User: The target is acyl-coenzyme A thioesterase THEM4 from Vibrionales.

Target sequence: MLIQRPENHLSCVICGEKKSDNELGLTFNVEKEGVVSTTFTPTNVVQGYQGVMHGGMICSLLDSAMTNCLFSLGVHAMTADLNVRFIHPVPLDQPITILGEFIQQRRGIYQLSSSLTHLGVKLATATAKFVVPKS

Starting nanobody: EVQLVESGGGVVQPGGSLRLSCAASGFDDDPLVSYWYRQAAGIERELIARIWADGSTKYVDSVKGRFTISRDNSENTMYLQMNSLRAEDTGLYYCAASYTDPLIRGLRVYWGQGTLVTVSS

This is the structural model for those sequences.
């Protein structure tokens, strides 16, 4: 099932329409209600140190998975905090999977988690809180 | 105690209309996703309409253009407007909705007990 992104998110560098090599154009799929994922093979466009993904790009991918999980539920919220654990270097030119998962919500504050895996092994994880902007 | 309660079912002639309601009580927050299912005799319960938190909707082909799901969060009520009813629409109609539960991780789906719709030819 395709996720409907809000109009003010259509130019996202991660999941927005790919118009050049500057955008990844990732499409997240709904695995089940409250869980989304995408798989892709990173290239040198997202390189940090030689042969591995930039740490900032890892954070962006993890955040994008959680944001798209919220889109799959019809929630349009902004990241309020993001906590990332880097476990292993993320290789280029190898397929990786980014998963986002809904954890809970109370009074407009949403808690989610995400992970980046390769061959079933977690290479990085995140948790975050999201809030719906007031007015 | 949380609950969902359907109402508005009844007997109607082919081509007629009914509006079903699903009243929610006891929940701390609005639902993330809300649903209408139906079950005809001898058939598995079928999802027919869905509405997400942003108001977007999706329908199964057999009801598309005839049924409309809607939600009024200020009244904690979801609706199914059913127009151009046919004999094959006869069945038990259930509402369901996904909410956060304070005791478990993730989303929990809650169900109503059903309201009967009979389209008599």
């Amino acid at each position: 099932m395709l996720i409907q992104r809000p109009e003010n998110h259509l130019s996202c560098v991660i999941c927005g329409e790919k118009k050049s090599d500057n955008e990844l154009g990732l499409t997240f799929n709904v695995e089940k209600e409250g869980v989304v994922s995408t798989t892709f093979t990173p290239t040198n466009v997202v390189q940090g140190y030689q042969g591995v993904m930039h740490g900032g790009m890892i954070c962006s991918l993890l955040d994008s998975a959680m944001t798209n999980c919220l889109f799959s539920l019809g929630v349009h919220a902004m990241t309020a905090d993001l906590n990332v654990r880097f476990i292993h270097p993320v290789p280029l030119d190898q397929p990786i999977t980014i998963l986002g998962e809904f954890i809970q919500q109370r009074r407009g504050i949403y808690q989610l988690s995400s992970s980046l895996t390769h061959l079933g092994v977690k290479l990085a994880t995140a948790t975050a809180k999201f809030v719906v902007p007031k007015s | 105690e949380v609950q969902l309660v359907e109402s508005g079912g009844g007997v109607v002639q082919p081509g007629g209309s009914l509006r079903l309601s699903c009243a929610a009580s006891g929940f701390d927050d609005d639902p993330l996703v809300s649903y209408w299912y139906r079950q005809a005799a001898g058939i598995e319960r079928e999802l027919i309409a869905r509405i997400w938190a942003d108001g977007s909707t999706k329908y199964v082909d057999s009801v598309k253009g005839r049924f409309t799901i809607s939600r009024d969060n200020s009244e904690n009520t979801m609706y199914l407007q059913m127009n151009s009813l046919r004999a094959e629409d006869t069945g038990l109609y259930y509402c369901a909705a996904s909410y956060t539960d304070p005791l478990i991780r993730g989303l929990r789906v809650y169900w109503g007990q059903g309201t009967l719709v009979t389209v008599s030819s």

Model: All structures and effects on binding here are computed predictions, not measured results.

User: In the first round, is mutating the binder's threonine 100 to tyrosine, numbered sequentially along the chain, favourable for binding?

Model: No, it is predicted to be highly unfavourable. Thr100, in CDR3, rests against target Gln104 and hydrogen-bonds to the backbone of Gln105. With tyrosine, no reliable complex emerges, perhaps because the ring is too bulky.

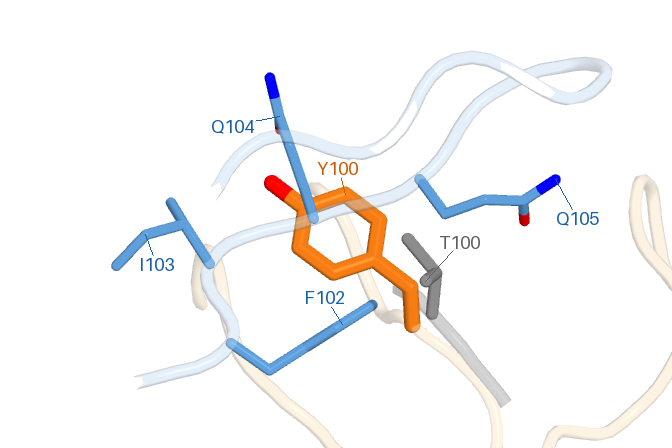
Threonine 100 to tyrosine, overlaid on the parent's pose near target Phe102 to Gln105, with the old side chain gray, the new orange and the target blue. Only one of the repeated predictions is pictured each time, with dashes for its possible hydrogen bonds; some don't hold up in repeat predictions, and the text doesn't count them.

User: Does tyrosine 35 to phenylalanine bring stronger binding than the parent's?

Model: No, predicted binding weakens greatly. Tyr35 in CDR1 hydrogen-bonds to target Glu33. Phenylalanine lacks only the hydroxyl, yet the binder's placement becomes uncertain, suggesting that this bond is an anchor.

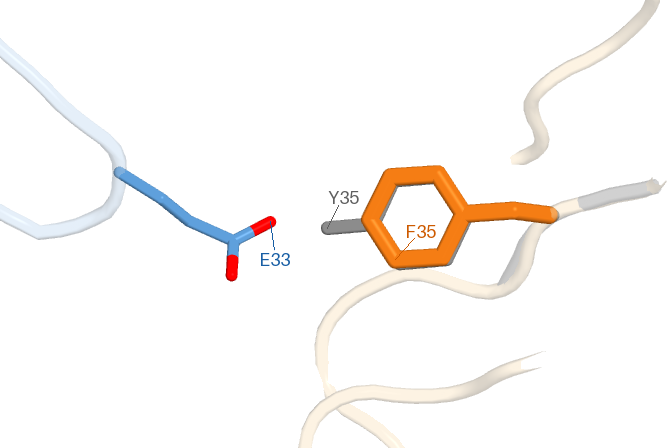
Tyrosine 35 to phenylalanine, overlaid on the parent's pose by target Glu33.

User: In what direction, if any, does threonine 100 to valine move binding?

Model: Sharply downward, in the prediction. Valine is about threonine's size but has no hydroxyl for the target's Gln105 backbone, and no convincing pose remains. Shape alone appears insufficient here.

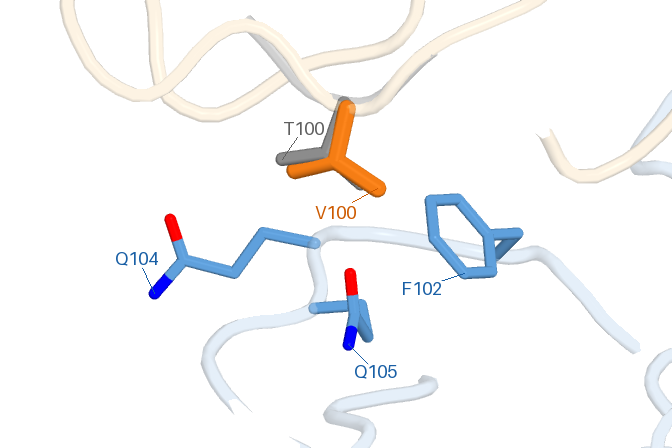
Threonine 100 to valine, overlaid on the parent's pose by target Phe102, Gln104 and Gln105.

User: Is the alanine 53 to valine variant a stronger or weaker binder than the parent?

Model: Much weaker, as modelled. Ala53 in CDR2 makes a backbone-to-backbone hydrogen bond with target Leu73 and lies against Gly74. The variant has no dependable placement; a branched side chain may crowd this close approach.

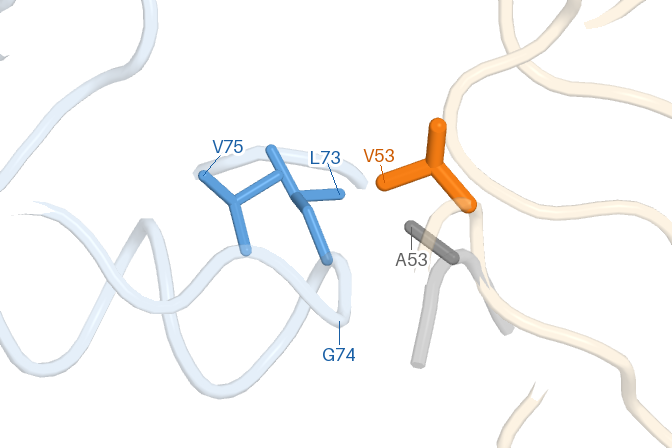
Alanine 53 to valine, with target Leu73, Gly74 and Val75.

User: Would proline 102 to tyrosine count as affinity-maturing?

Model: No, it severely erodes predicted affinity. Pro102 in CDR3 has no steady target contact, so contacts do not explain why the pose becomes uncertain. Proline's rigid backbone may help shape the loop.

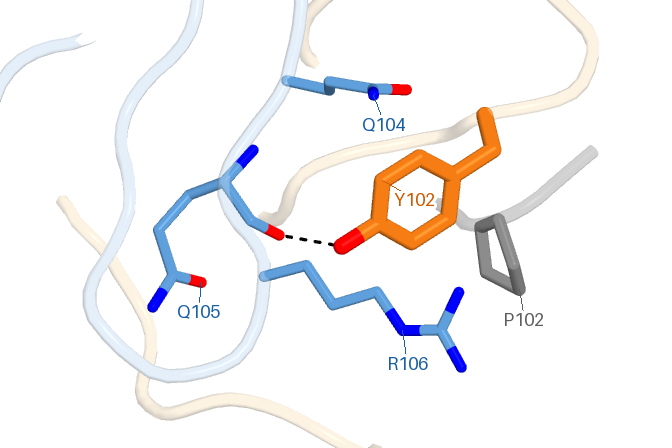
Proline 102 to tyrosine, with target Gln104, Gln105 and Arg106.

User: Good or bad for binding: serine 98 to histidine?

Model: Very bad, by the prediction. Ser98 in CDR3 also hydrogen-bonds to target Glu33. Histidine can donate such bonds, but its ring probably does not fit, and no trustworthy complex results. The starting design remains the parent.

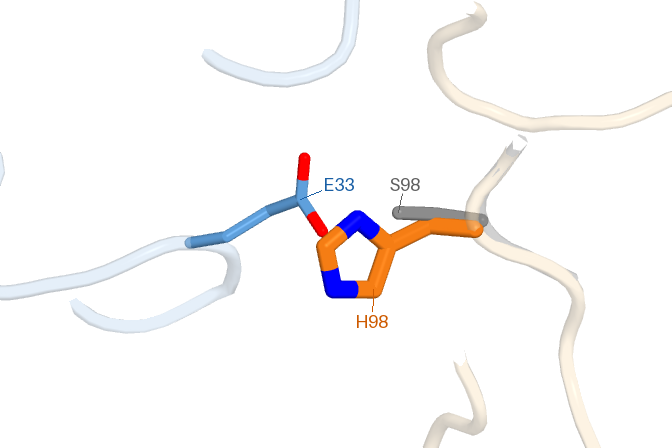
Serine 98 to histidine, overlaid on the parent's pose by target Glu33.

User: Is tryptophan 52 to leucine a favourable mutation?

Model: Yes, it is predicted to be favourable, and the variant becomes the parent. Trp52 in CDR2 contacts target Met1 and Leu73 and hydrogen-bonds to the Ser72 backbone. Leucine instead sits against target Leu73 and Gly74.

Binder Val33 now reaches target Leu73 and binder Thr100 reaches target Phe102, while binder Asp29 stops resting on target Gln105. The smaller side chain may let the nanobody settle onto this hydrophobic patch.

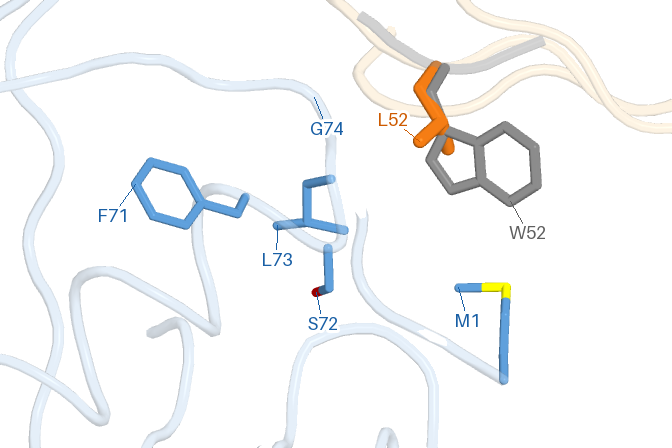
Tryptophan 52 to leucine, with target Met1, Ser72, Leu73 and Gly74.

User: Does valine 109 to arginine strengthen binding over this parent?

Model: Yes, stronger binding is predicted, and the mutation is kept. Val109 in CDR3 only grazes target Glu33, whereas the long, positively charged arginine forms a salt bridge with it, the likely source of the gain.

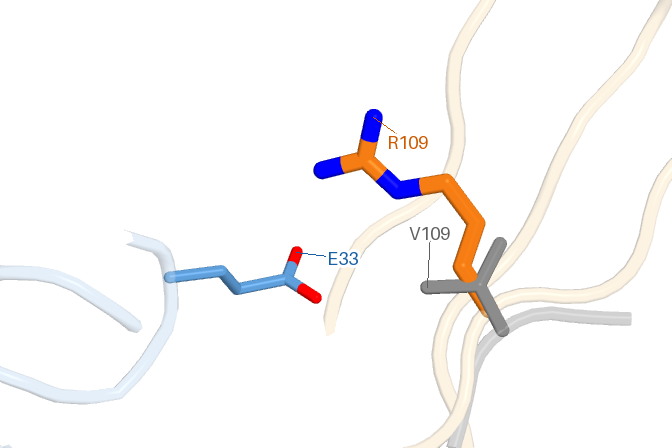
Valine 109 to arginine, with target Glu33.

User: Which way, if any, does leucine 52 to valine move binding?

Model: Far downward, as computed. The pose shifts, and valine merely brushes target Leu73, Gly74, Val75 and Tyr110. Binder Ala53 and Asp54 lose their backbone bonds to target Leu73 and Gly74. New contacts, including a hydrogen bond from binder Asp54 to target Tyr110, apparently cannot compensate. Valine may be too short to seat CDR2.

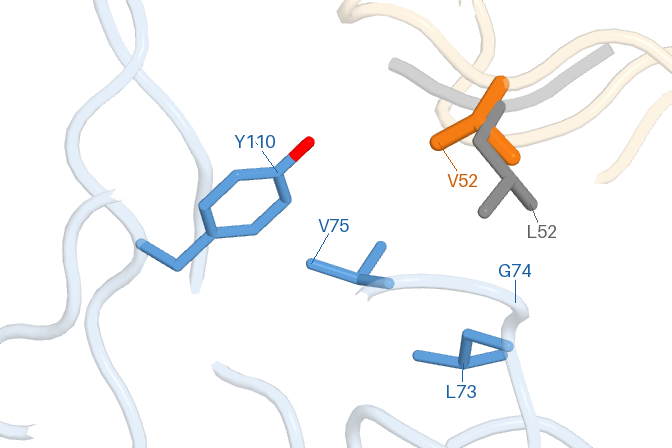
Leucine 52 to valine, with the parent overlaid on the variant's pose near target Leu73, Gly74, Val75 and Tyr110.

User: Is the alanine 53 to serine variant stronger or weaker than the parent?

Model: Neither; it is predicted to be about on par and is not kept. In a shifted pose, serine hydrogen-bonds to target Gln105, replacing alanine's contacts with Leu73 and Gly74. Binder Leu52 also leaves those two residues, and binder Tyr35 trades target Glu33 for Leu73. Gains and losses seem to cancel.

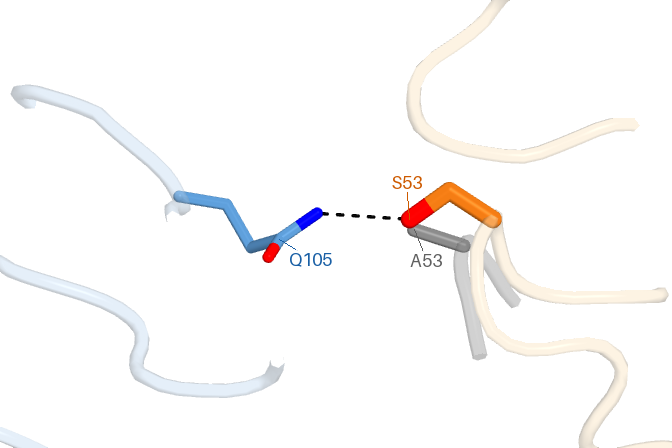
Alanine 53 to serine, with the parent overlaid on the variant's pose near target Gln105.

User: Does leucine 107 to phenylalanine mature affinity?

Model: No, predicted affinity falls steeply. Leu107 in CDR3 nestles against target Glu33, Leu73 and Phe102. Phenylalanine keeps these and adds Gly34, but hydrogen bonds from binder Thr100 to the target's Gln105 backbone and from binder Arg105 to target Ser113 disappear. The larger ring may displace the rest of the loop.

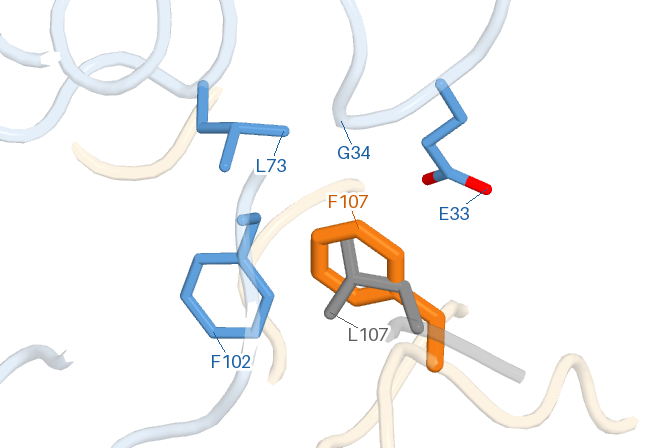
Leucine 107 to phenylalanine, with target Glu33, Gly34, Leu73 and Phe102.

User: Is glycine 106 to leucine good or bad for binding?

Model: Bad, as modelled. Gly106 in CDR3 makes a backbone-to-backbone hydrogen bond with Ile103 on a target strand. Leucine loses it and only skims target Lys32. The binder moves, its Tyr35 leaving target Glu33 for Leu73 and its Leu52 losing target Leu73 and Gly74.

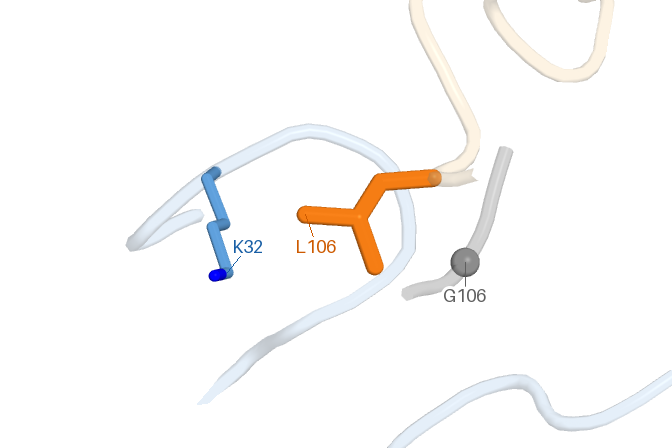
Glycine 106 to leucine, with the parent overlaid on the variant's pose near target Lys32.

User: Is glycine 106 to isoleucine favourable?

Model: No, it is predicted to be unfavourable. Isoleucine finds no lasting target contact, the bond to target Ile103 is lost, and the binder shifts much as in the previous round. Pairing with that strand probably needs glycine's small size or backbone freedom.

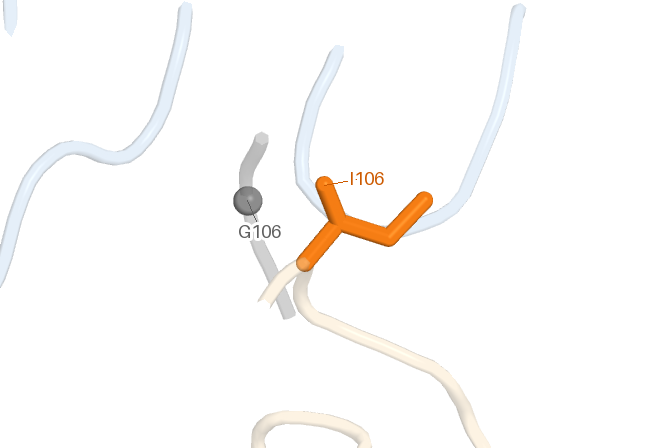
Glycine 106 to isoleucine, with the parent overlaid on the variant's pose and no target residue close enough to draw.

User: Does threonine 100 to serine give stronger binding than the parent's?

Model: Yes, stronger binding is expected, and this becomes the parent. Both residues touch target Phe102 and Gln105 and hydrogen-bond to the latter's backbone, so the contacts do not explain the gain. Taken with tyrosine and valine, the result suggests a preference for a small side chain bearing a hydroxyl.

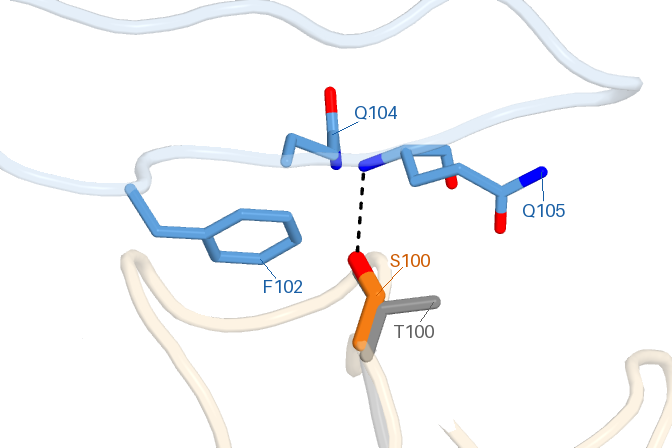
Threonine 100 to serine, with target Phe102, Gln104 and Gln105.

User: On this parent, in what direction does leucine 52 to valine move binding, if at all?

Model: Downward in the prediction, so leucine stays. This time valine keeps contact with target Leu73 and Gly74, but binder Leu32 loses target Leu73. Leucine's extra reach again seems to support the surrounding packing.

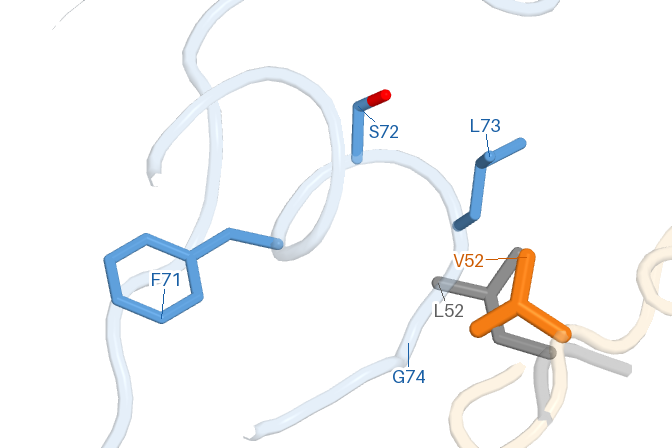
Leucine 52 to valine, with target Phe71, Ser72, Leu73 and Gly74.

User: Is the leucine 32 to isoleucine variant a stronger or weaker binder?

Model: Neither; predicted binding is about the same, and the parent stands. Leu32 in CDR1 touches target Leu73 and Phe102, while isoleucine retains only Leu73. Either hydrophobic shape appears acceptable.

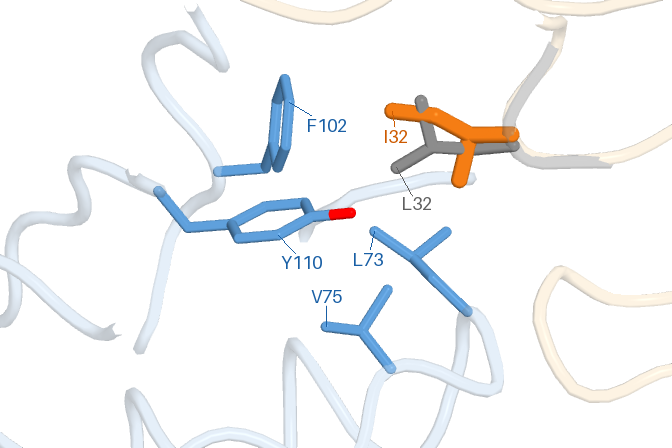
Leucine 32 to isoleucine, with target Leu73, Val75, Phe102 and Tyr110.

User: Which design is best overall?

Model: The one combining tryptophan 52 to leucine, valine 109 to arginine and threonine 100 to serine. It is predicted to bind far better than the start, with a confidently modelled interface.

Final sequence: EVQLVESGGGVVQPGGSLRLSCAASGFDDDPLVSYWYRQAAGIERELIARILADGSTKYVDSVKGRFTISRDNSENTMYLQMNSLRAEDTGLYYCAASYSDPLIRGLRRYWGQGTLVTVSS

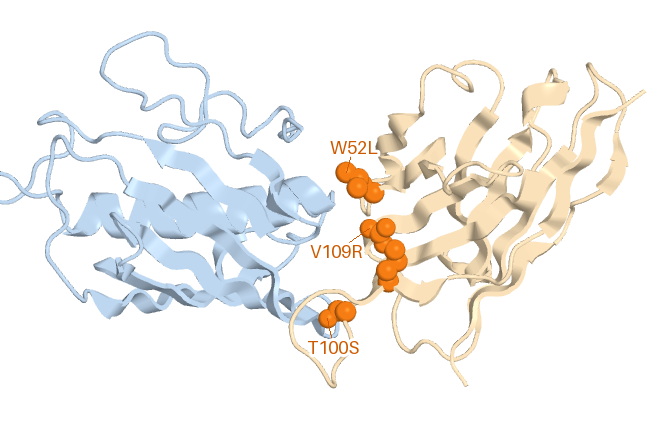
The final complex, with the target pale blue, the binder pale orange and the mutated side chains as orange spheres.

User: What does this target want from a binder?

Model: The predictions favour surrounding target Glu33 with hydroxyls from binder Tyr35 and Ser98 and a positive charge from Arg109. The target's Leu73 and Phe102 patch suits aliphatic side chains, supplied by binder Leu32, Val33, Leu52 and Leu107.

Hydrogen bonds to the target's backbone carry much of the rest: binder Ala53 and Asp54 pair with target Leu73 and Gly74, binder Gly106 with target Ile103, and binder Ser100 with target Gln105. Small residues are favoured at binder positions 53, 100 and 106.

In the binder, the predictions argue against removing the hydroxyl at 35 or 100, placing large rings at 52, 98, 100, 102 or 107, shortening Leu52 to valine, and adding branched side chains at 53 or 106.